Interviewer: The target is a bacterial GIY-YIG domain-containing protein, and the binder is a nanobody.
Target sequence: MYFVYVLLSLKDKKFYIGFTYNVEKRLEQHNNGESKSTRPRRPFELVYYEGFKYKGDAINQELFYKSSQGRRMLKSRLKTVIERDKSTRGAGVANRNRL
Starting nanobody sequence: QVQLVESGGGLVQAGGSLRLSCAASGRTSGVLLMGWFRQAPGKERDIVAAILVSTGRTYYADSVKGRFTISRDNAKNTVYLQMNSLKPEDTAVYYCNALELSDSALTTEDSWGQGTQVTVSS
Every structure and every change in binding discussed here is computed by a model, not measured. The first round is Leu106Phe + Thr107Ser + Glu109Tyr. What do the old residues touch?

Designer: All three sit in CDR3, counting straight along the chain rather than by an antibody scheme. Leu106 rests against the target's Lys25, Thr107 against its Arg26, and Glu109 contacts and hydrogen-bonds Ser35. With the edits, computed binding goes down, and the starting design stays the reference. The model settles on no reliable placement for the new side chains, so there are no contacts to explain the drop. One possible factor is that tyrosine gives up the negative charge of Glu109 near a target surface rich in lysine and arginine.

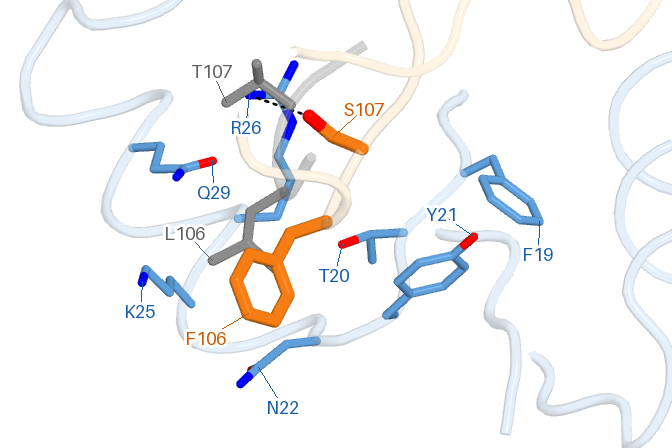
Leu106Phe and Thr107Ser near target residues Lys25 and Arg26, with the old side chains in gray, the new ones in orange and the target in blue. The close-ups each come from a single predicted structure, whose polar contacts are dashed; a bond that most other predictions lack is treated as absent in the text.

Interviewer: Next comes Tyr59Leu + Glu109Gln. Where are those two?

Designer: Tyr59 is in CDR2, with its ring against the target's Leu63. Glu109 is the CDR3 residue that bonds Ser35. Computed binding goes down again, and the reference is unchanged. Here too the predicted placement is unreliable. Glutamine is close to glutamate in size but lacks its charge, which may matter; the round can't separate that from the loss of the ring at 59.

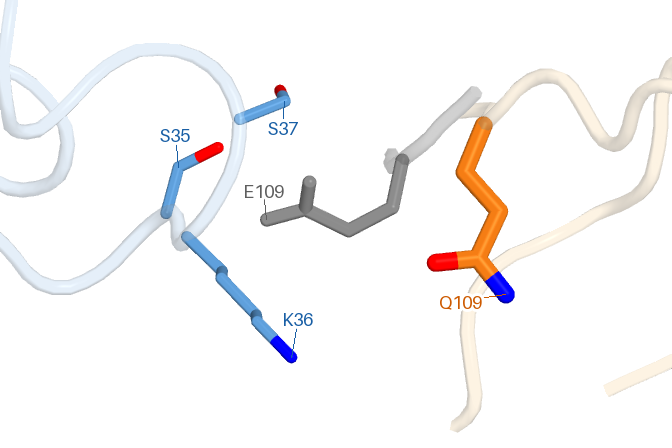
Glu109Gln beside target residues Ser35, Lys36 and Ser37.

Interviewer: Now a single edit, Tyr59Phe. What is at stake?

Designer: Only the hydroxyl, since phenylalanine keeps the ring that lies on the target's Leu63. Computed binding barely moves, and the reference keeps Tyr59. Phe59 still covers Leu63, while the binder's Asp46, in the framework, loses a hydrogen bond to the backbone of Ser68. The likely reading is that the ring does most of the work here and the hydroxyl adds little.

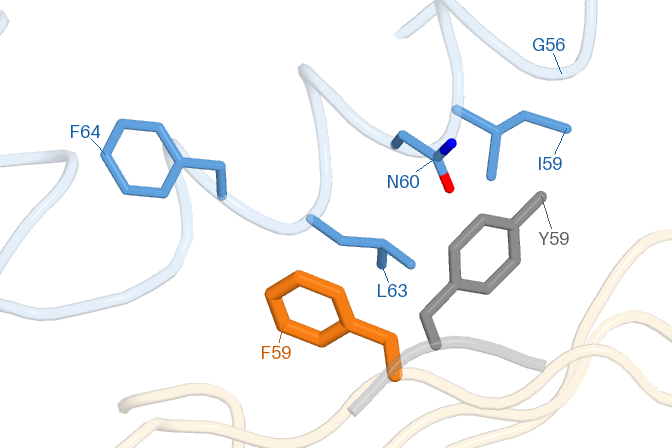
Tyr59Phe over target residues Leu63 and Phe64.

Interviewer: The following round is Leu33Val + Thr107His. What do the originals do?

Designer: Leu33, in CDR1, only grazes the target's Ile59 and Leu63. Thr107 touches Arg26. This time computed binding goes up by a large margin, and both edits enter the reference. Val33 now sits firmly against Leu63. His107 reaches Thr20 and Arg26 and hydrogen-bonds Arg26. Histidine is larger than threonine and still polar, which probably helps it span both residues, but the two edits arrive together and the gain can't be divided between them.

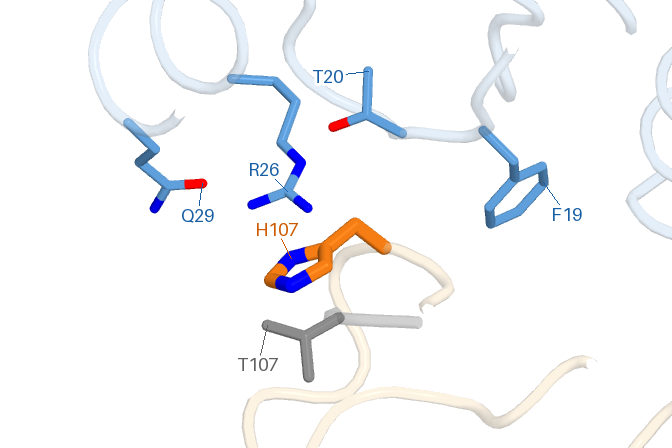
Thr107His near target residues Thr20 and Arg26.

Interviewer: On that reference, Leu52His + Leu106Gly. What are the old contacts?

Designer: Leu52, in CDR2, is only marginally near the target's Leu63. Leu106 now hydrogen-bonds Thr20 and Tyr21 through its backbone, and its side chain lies on Tyr21. Computed binding goes up, and both edits are kept. His52 contacts Gly56 and Ile59 and hydrogen-bonds Asn60, while Gly106 merely skims the strand. A plausible reason is that histidine can bond polar Asn60 where leucine can't. What Gly106 contributes isn't clear from the contacts.

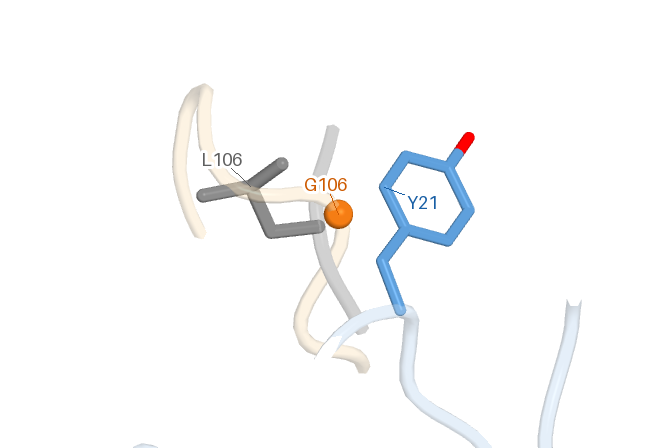
Leu106Gly beside target residue Tyr21.

Interviewer: Then Arg57Thr + Asp103Leu. Both remove a charge?

Designer: Yes. Arg57, in CDR2, forms a salt bridge with the target's Asp57, and Asp103, in CDR3, hydrogen-bonds Gln29. Even so, computed binding holds about level, and neither edit is adopted. Thr57 finds no lasting contact, and Leu103 is only loosely near Tyr21 and Lys55. Elsewhere, the binder's Leu99 gains contact with Ile59 and Glu62, which may offset the lost polar bonds.

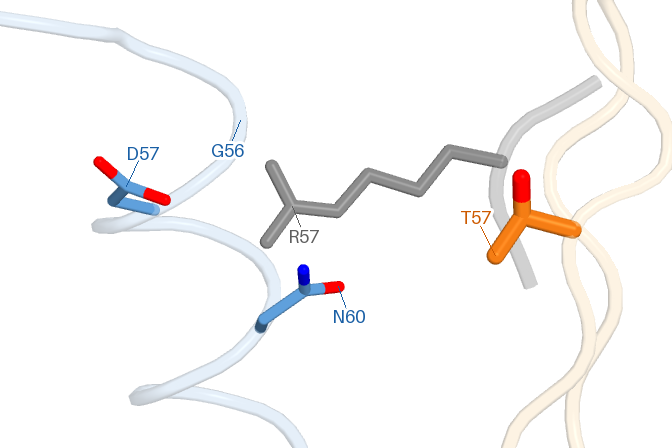
Arg57Thr near target residues Asp57 and Asn60.

Interviewer: Position 57 again, with its neighbor: Arg57Leu + Tyr59Val. What could change?

Designer: The same salt bridge to the target's Asp57, plus the contacts Tyr59 now makes with Asn60, Leu63 and Phe64. Computed binding is nearly flat, and the reference stands. Leu57 comes only near Asn60, and Val59 holds nothing steadily. The whole binder shifts in its predicted pose, and Leu99 again picks up Ile59 and Glu62. That shift may make up for the missing ring, so the result doesn't show that valine replaces it in place.

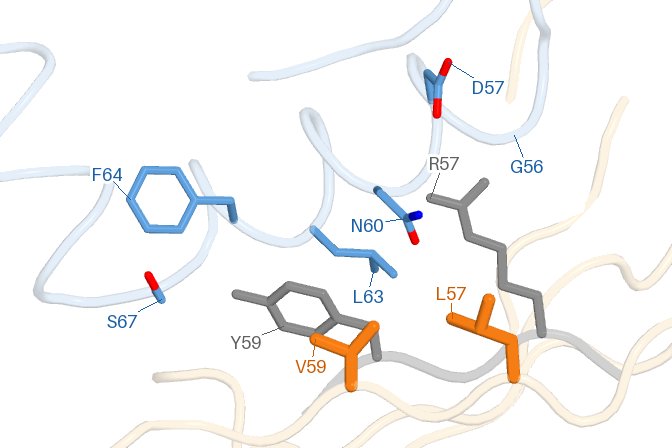
Arg57Leu and Tyr59Val near target residues Asp57, Asn60, Leu63 and Phe64.

Interviewer: The next round has three edits: His52Lys + Arg57Gln + His107Lys. What do they replace?

Designer: His52 touches the target's Gly56 and Ile59 and bonds Asn60. Arg57 pairs with Asp57. His107 bonds Thr20 and Gln29 and lies along Arg26. Computed binding goes down, and the reference is retained. Lys52 keeps its bond to Asn60 and adds one to the backbone of Gly56, but Gln57 only approaches Asn60, and Lys107 is left with Arg26 alone. Putting a positive lysine against a positive arginine is a likely cost, though three edits share the result.

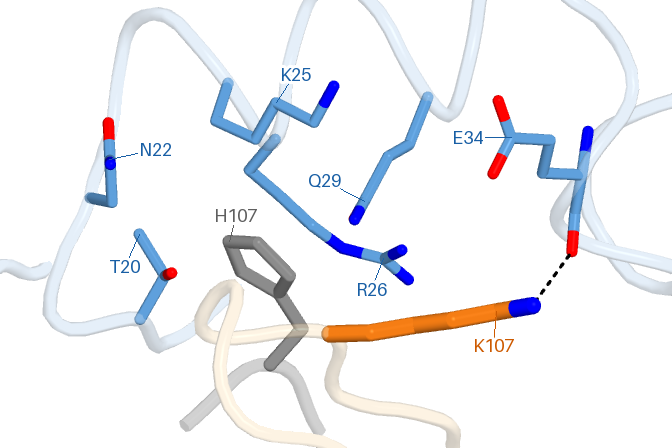
His107Lys near target residues Thr20, Arg26 and Gln29.

Interviewer: What about Tyr59Glu + Thr108Lys?

Designer: Tyr59 covers Asn60, Leu63 and Phe64 on the target. Thr108, in CDR3, lies on Phe19; its side chain bonds the backbone of Phe19, and its own backbone bonds Arg26. Computed binding goes down sharply, and both edits are dropped. The model no longer places the new residues reliably. A charged glutamate probably suits the greasy pair Leu63 and Phe64 poorly, but how much of the fall belongs to each edit is unknown.

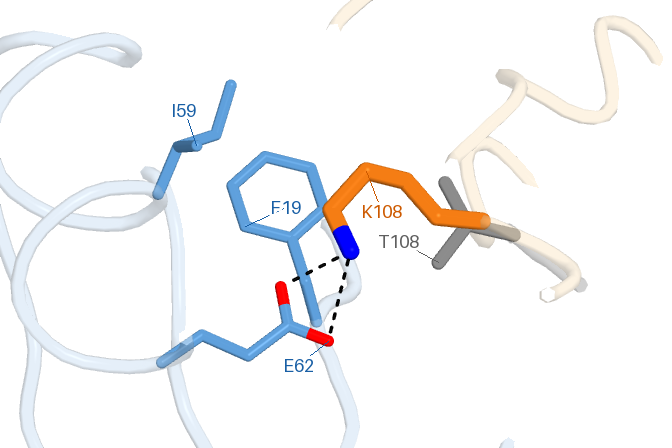
Thr108Lys near target residues Phe19 and Glu62.

Interviewer: A single edit now, Asp103Glu. Same charge, longer side chain?

Designer: Exactly, and the old aspartate hydrogen-bonds the target's Gln29. Computed binding goes up, and Glu103 joins the reference. It hydrogen-bonds Tyr21 and forms a salt bridge with Lys55. The extra length likely lets the same negative charge meet a positive partner. As the only edit, it earns the credit, although a few contacts elsewhere rearrange as well.

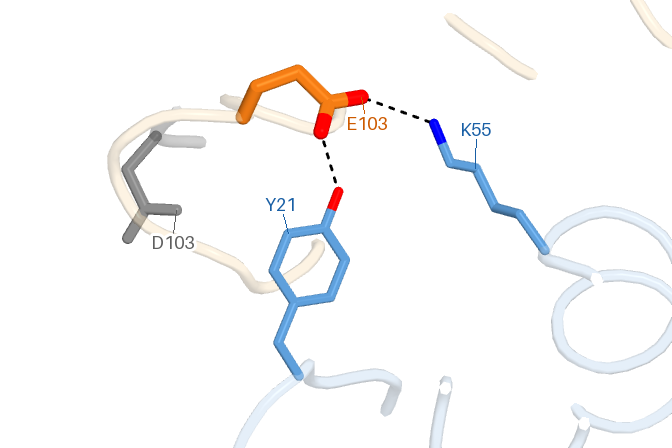
Asp103Glu near target residues Tyr21 and Lys55.

Interviewer: Then Tyr59His + Leu101Lys. What does Leu101 do?

Designer: It is a CDR3 residue lying against the target's Phe19 and Lys55, while Tyr59 now rests on Phe64. Computed binding goes down steeply, so the reference is untouched. His59 is only faintly near Leu63, Lys101 has no lasting contact, and Glu103 loses its bond to Tyr21. Lysine would bring a positive charge toward Lys55, which is a probable penalty, but the histidine may contribute too.

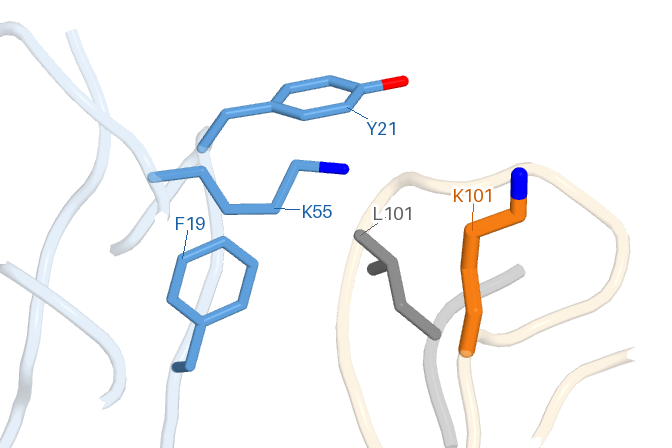
Leu101Lys near target residues Phe19 and Lys55.

Interviewer: Three more together: Arg57Val + Leu99Arg + Gly106Ala. The old roles?

Designer: Arg57 is now just close to the target's Asn60, its salt bridge gone. Leu99, in CDR3, contacts Ile59 and Glu62. Gly106 bonds Thr20 and Tyr21 through its backbone. Computed binding goes down, and none of the three is kept. Val57 sits much as arginine did, and Ala106 preserves the backbone bonds while touching Tyr21. Arg99 gains a salt bridge with Glu62 but loses Ile59 and comes close to Lys66. That repulsion may outweigh the new pairing, though the round doesn't isolate it.

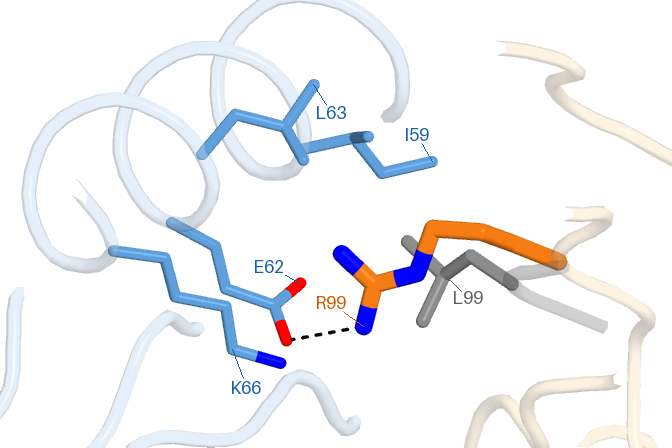
Leu99Arg among target residues Ile59, Glu62 and Lys66.

Interviewer: Next, Leu101Phe + His107Lys. What is there beforehand?

Designer: Leu101 covers the target's Phe19 and Lys55; His107 touches Thr20 and Arg26 and hydrogen-bonds Arg26. Computed binding goes down by a wide margin, and the reference stays put. Phe101 keeps Phe19 and trades Lys55 for Tyr21. Lys107 keeps only Arg26, again like charge beside like charge. That seems too small to account for the whole fall; Val33, Ile47 and Leu99 each lose a contact too, and the cause of that isn't evident.

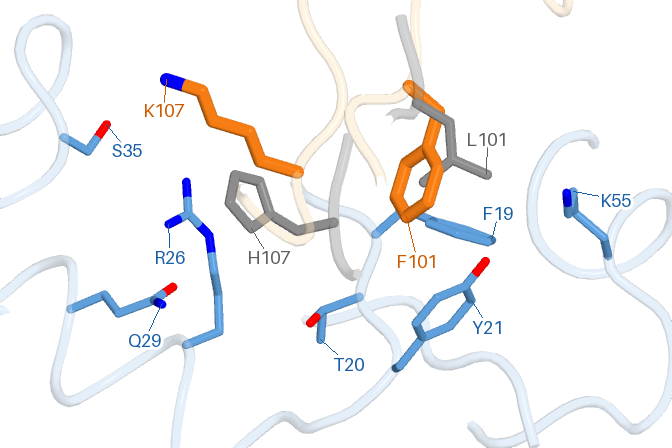
Leu101Phe and His107Lys near target residues Phe19, Tyr21, Arg26 and Lys55.

Interviewer: And Met34Arg + Arg57Ser + Tyr59Phe?

Designer: Met34, in CDR1, has no steady contact with the target. Arg57 is only near Asn60, and Tyr59 lies on Phe64. Computed binding goes up, and all three edits enter the reference. Arg34 and Ser57 touch nothing lasting. Phe59 covers both Leu63 and Phe64, and the binder's framework Asp62 gains a hydrogen bond to Gln69. A purely greasy ring fits that pair well, yet the same edit alone is neutral earlier, so the source of the gain stays open.

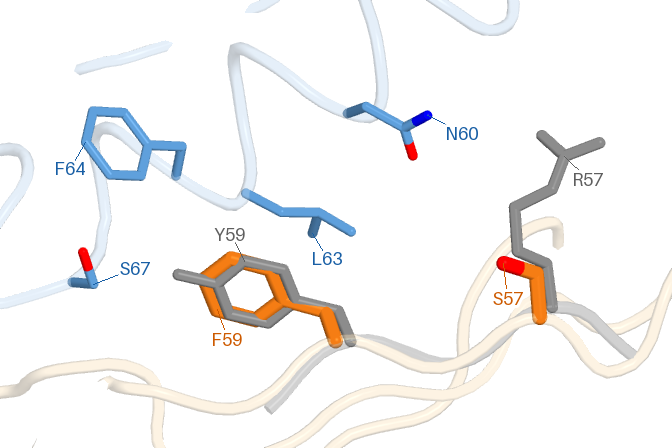
Tyr59Phe and Arg57Ser near target residues Asn60, Leu63 and Phe64.

Interviewer: Now His52Trp + Thr108Leu. Which bonds are involved?

Designer: His52 hydrogen-bonds the target's Asn60. Thr108 lies on Phe19, bonds it backbone to backbone, and uses its side chain to bond the Phe19 backbone and Glu62. Computed binding goes down, and the reference is kept. Trp52 retains the Asn60 bond and adds contact with Gly56 and Ile59. Leu108 touches Phe19 and Ile59 but has none of the hydrogen bonds. Leucine's side chain can't form them, which likely hurts, with tryptophan's share unknown.

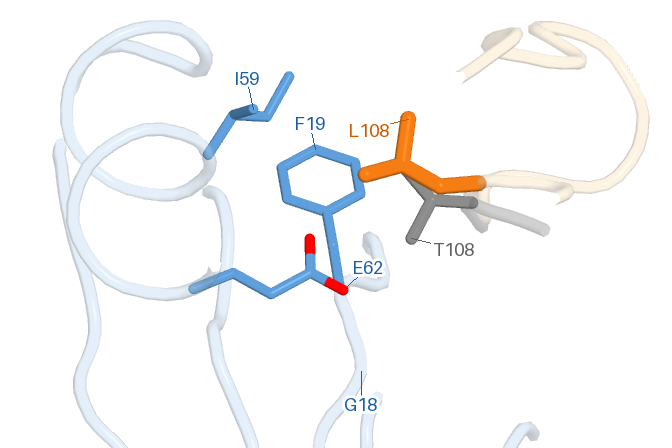
Thr108Leu near target residues Phe19, Ile59 and Glu62.

Interviewer: Then Val33Ser + Phe59Pro + Leu99Lys. What do those three hold?

Designer: Val33 sits on the target's Leu63, Phe59 on Leu63 and Phe64, and Leu99 on Ile59 and Glu62. Computed binding goes down drastically, and all three edits are rejected. Ser33 and Pro59 have only marginal contact, and Lys99 pairs with Glu62 but lies near Lys66. Losing greasy cover over Leu63 is the likeliest common thread, though no single edit can be blamed.

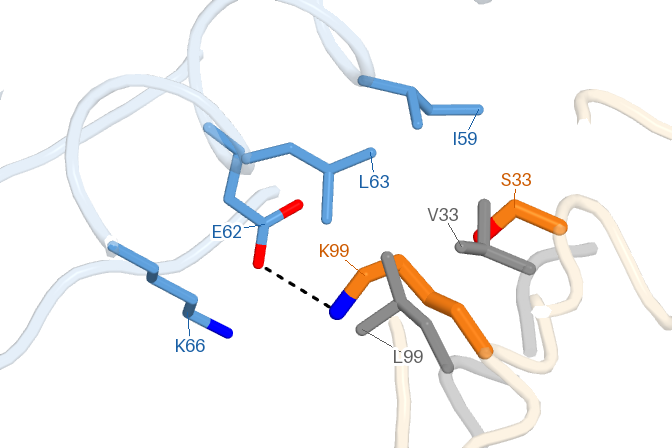
Val33Ser and Leu99Lys near target residues Ile59, Glu62, Leu63 and Lys66.

Interviewer: So where does the reference end up?

Designer: With the version from the Met34Arg + Arg57Ser + Tyr59Phe round, the best overall. It also carries Leu33Val, Thr107His, Leu52His, Leu106Gly and Asp103Glu, and its computed binding is far above the starting design's.
Final nanobody sequence: QVQLVESGGGLVQAGGSLRLSCAASGRTSGVLVRGWFRQAPGKERDIVAAIHVSTGSTFYADSVKGRFTISRDNAKNTVYLQMNSLKPEDTAVYYCNALELSESAGHTEDSWGQGTQVTVSS

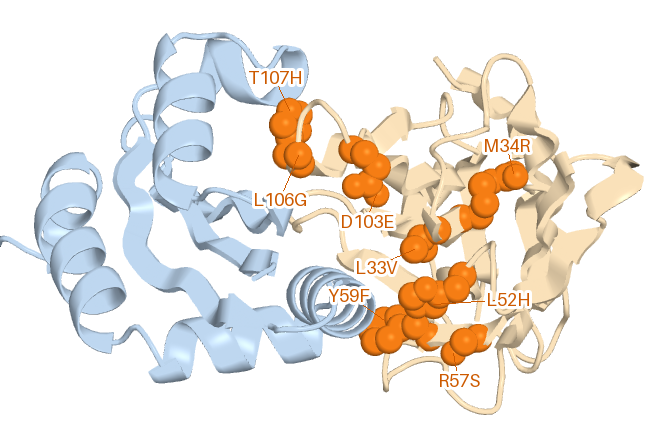
The whole final complex, with the target in pale blue, the nanobody in pale orange and the side chains that differ from the start as orange spheres.

Interviewer: What does this target want from a binder?

Designer: The predictions favor greasy side chains over the helix residues Ile59, Leu63 and Phe64: Val33, an aromatic at 59, and Leu99. Tyrosine and phenylalanine are near equals at 59; histidine, glutamate and proline all appear in rounds that fall hard, always with other edits. Valine there holds level only with a shifted pose.

Along the strand, Leu101 suits Phe19 and Lys55, and both lysine and phenylalanine there come with large drops. Thr108 is worth keeping for its hydrogen bonds. His107 is favored beside Thr20 and Arg26, whereas lysine appears only in losing rounds. Gly106 holds the strand through its backbone, and its alanine variant isn't tested alone.

Charge needs matching. Glu103 facing Lys55 is the clearest lesson, because it is tested by itself. Glu109, which ends up paired with Arg26, looks worth keeping. In the framework, Glu44 and Asp46 pair with Arg71, though neither is ever edited. A positive residue at 99 reaches Glu62 but also meets Lys66, and both attempts go down.

At 52, a histidine that bonds Asn60 is favored over lysine or tryptophan, with the doubt that both come in mixed rounds. Position 57 looks tolerant, and Arg34 touches nothing, so neither offers a firm rule.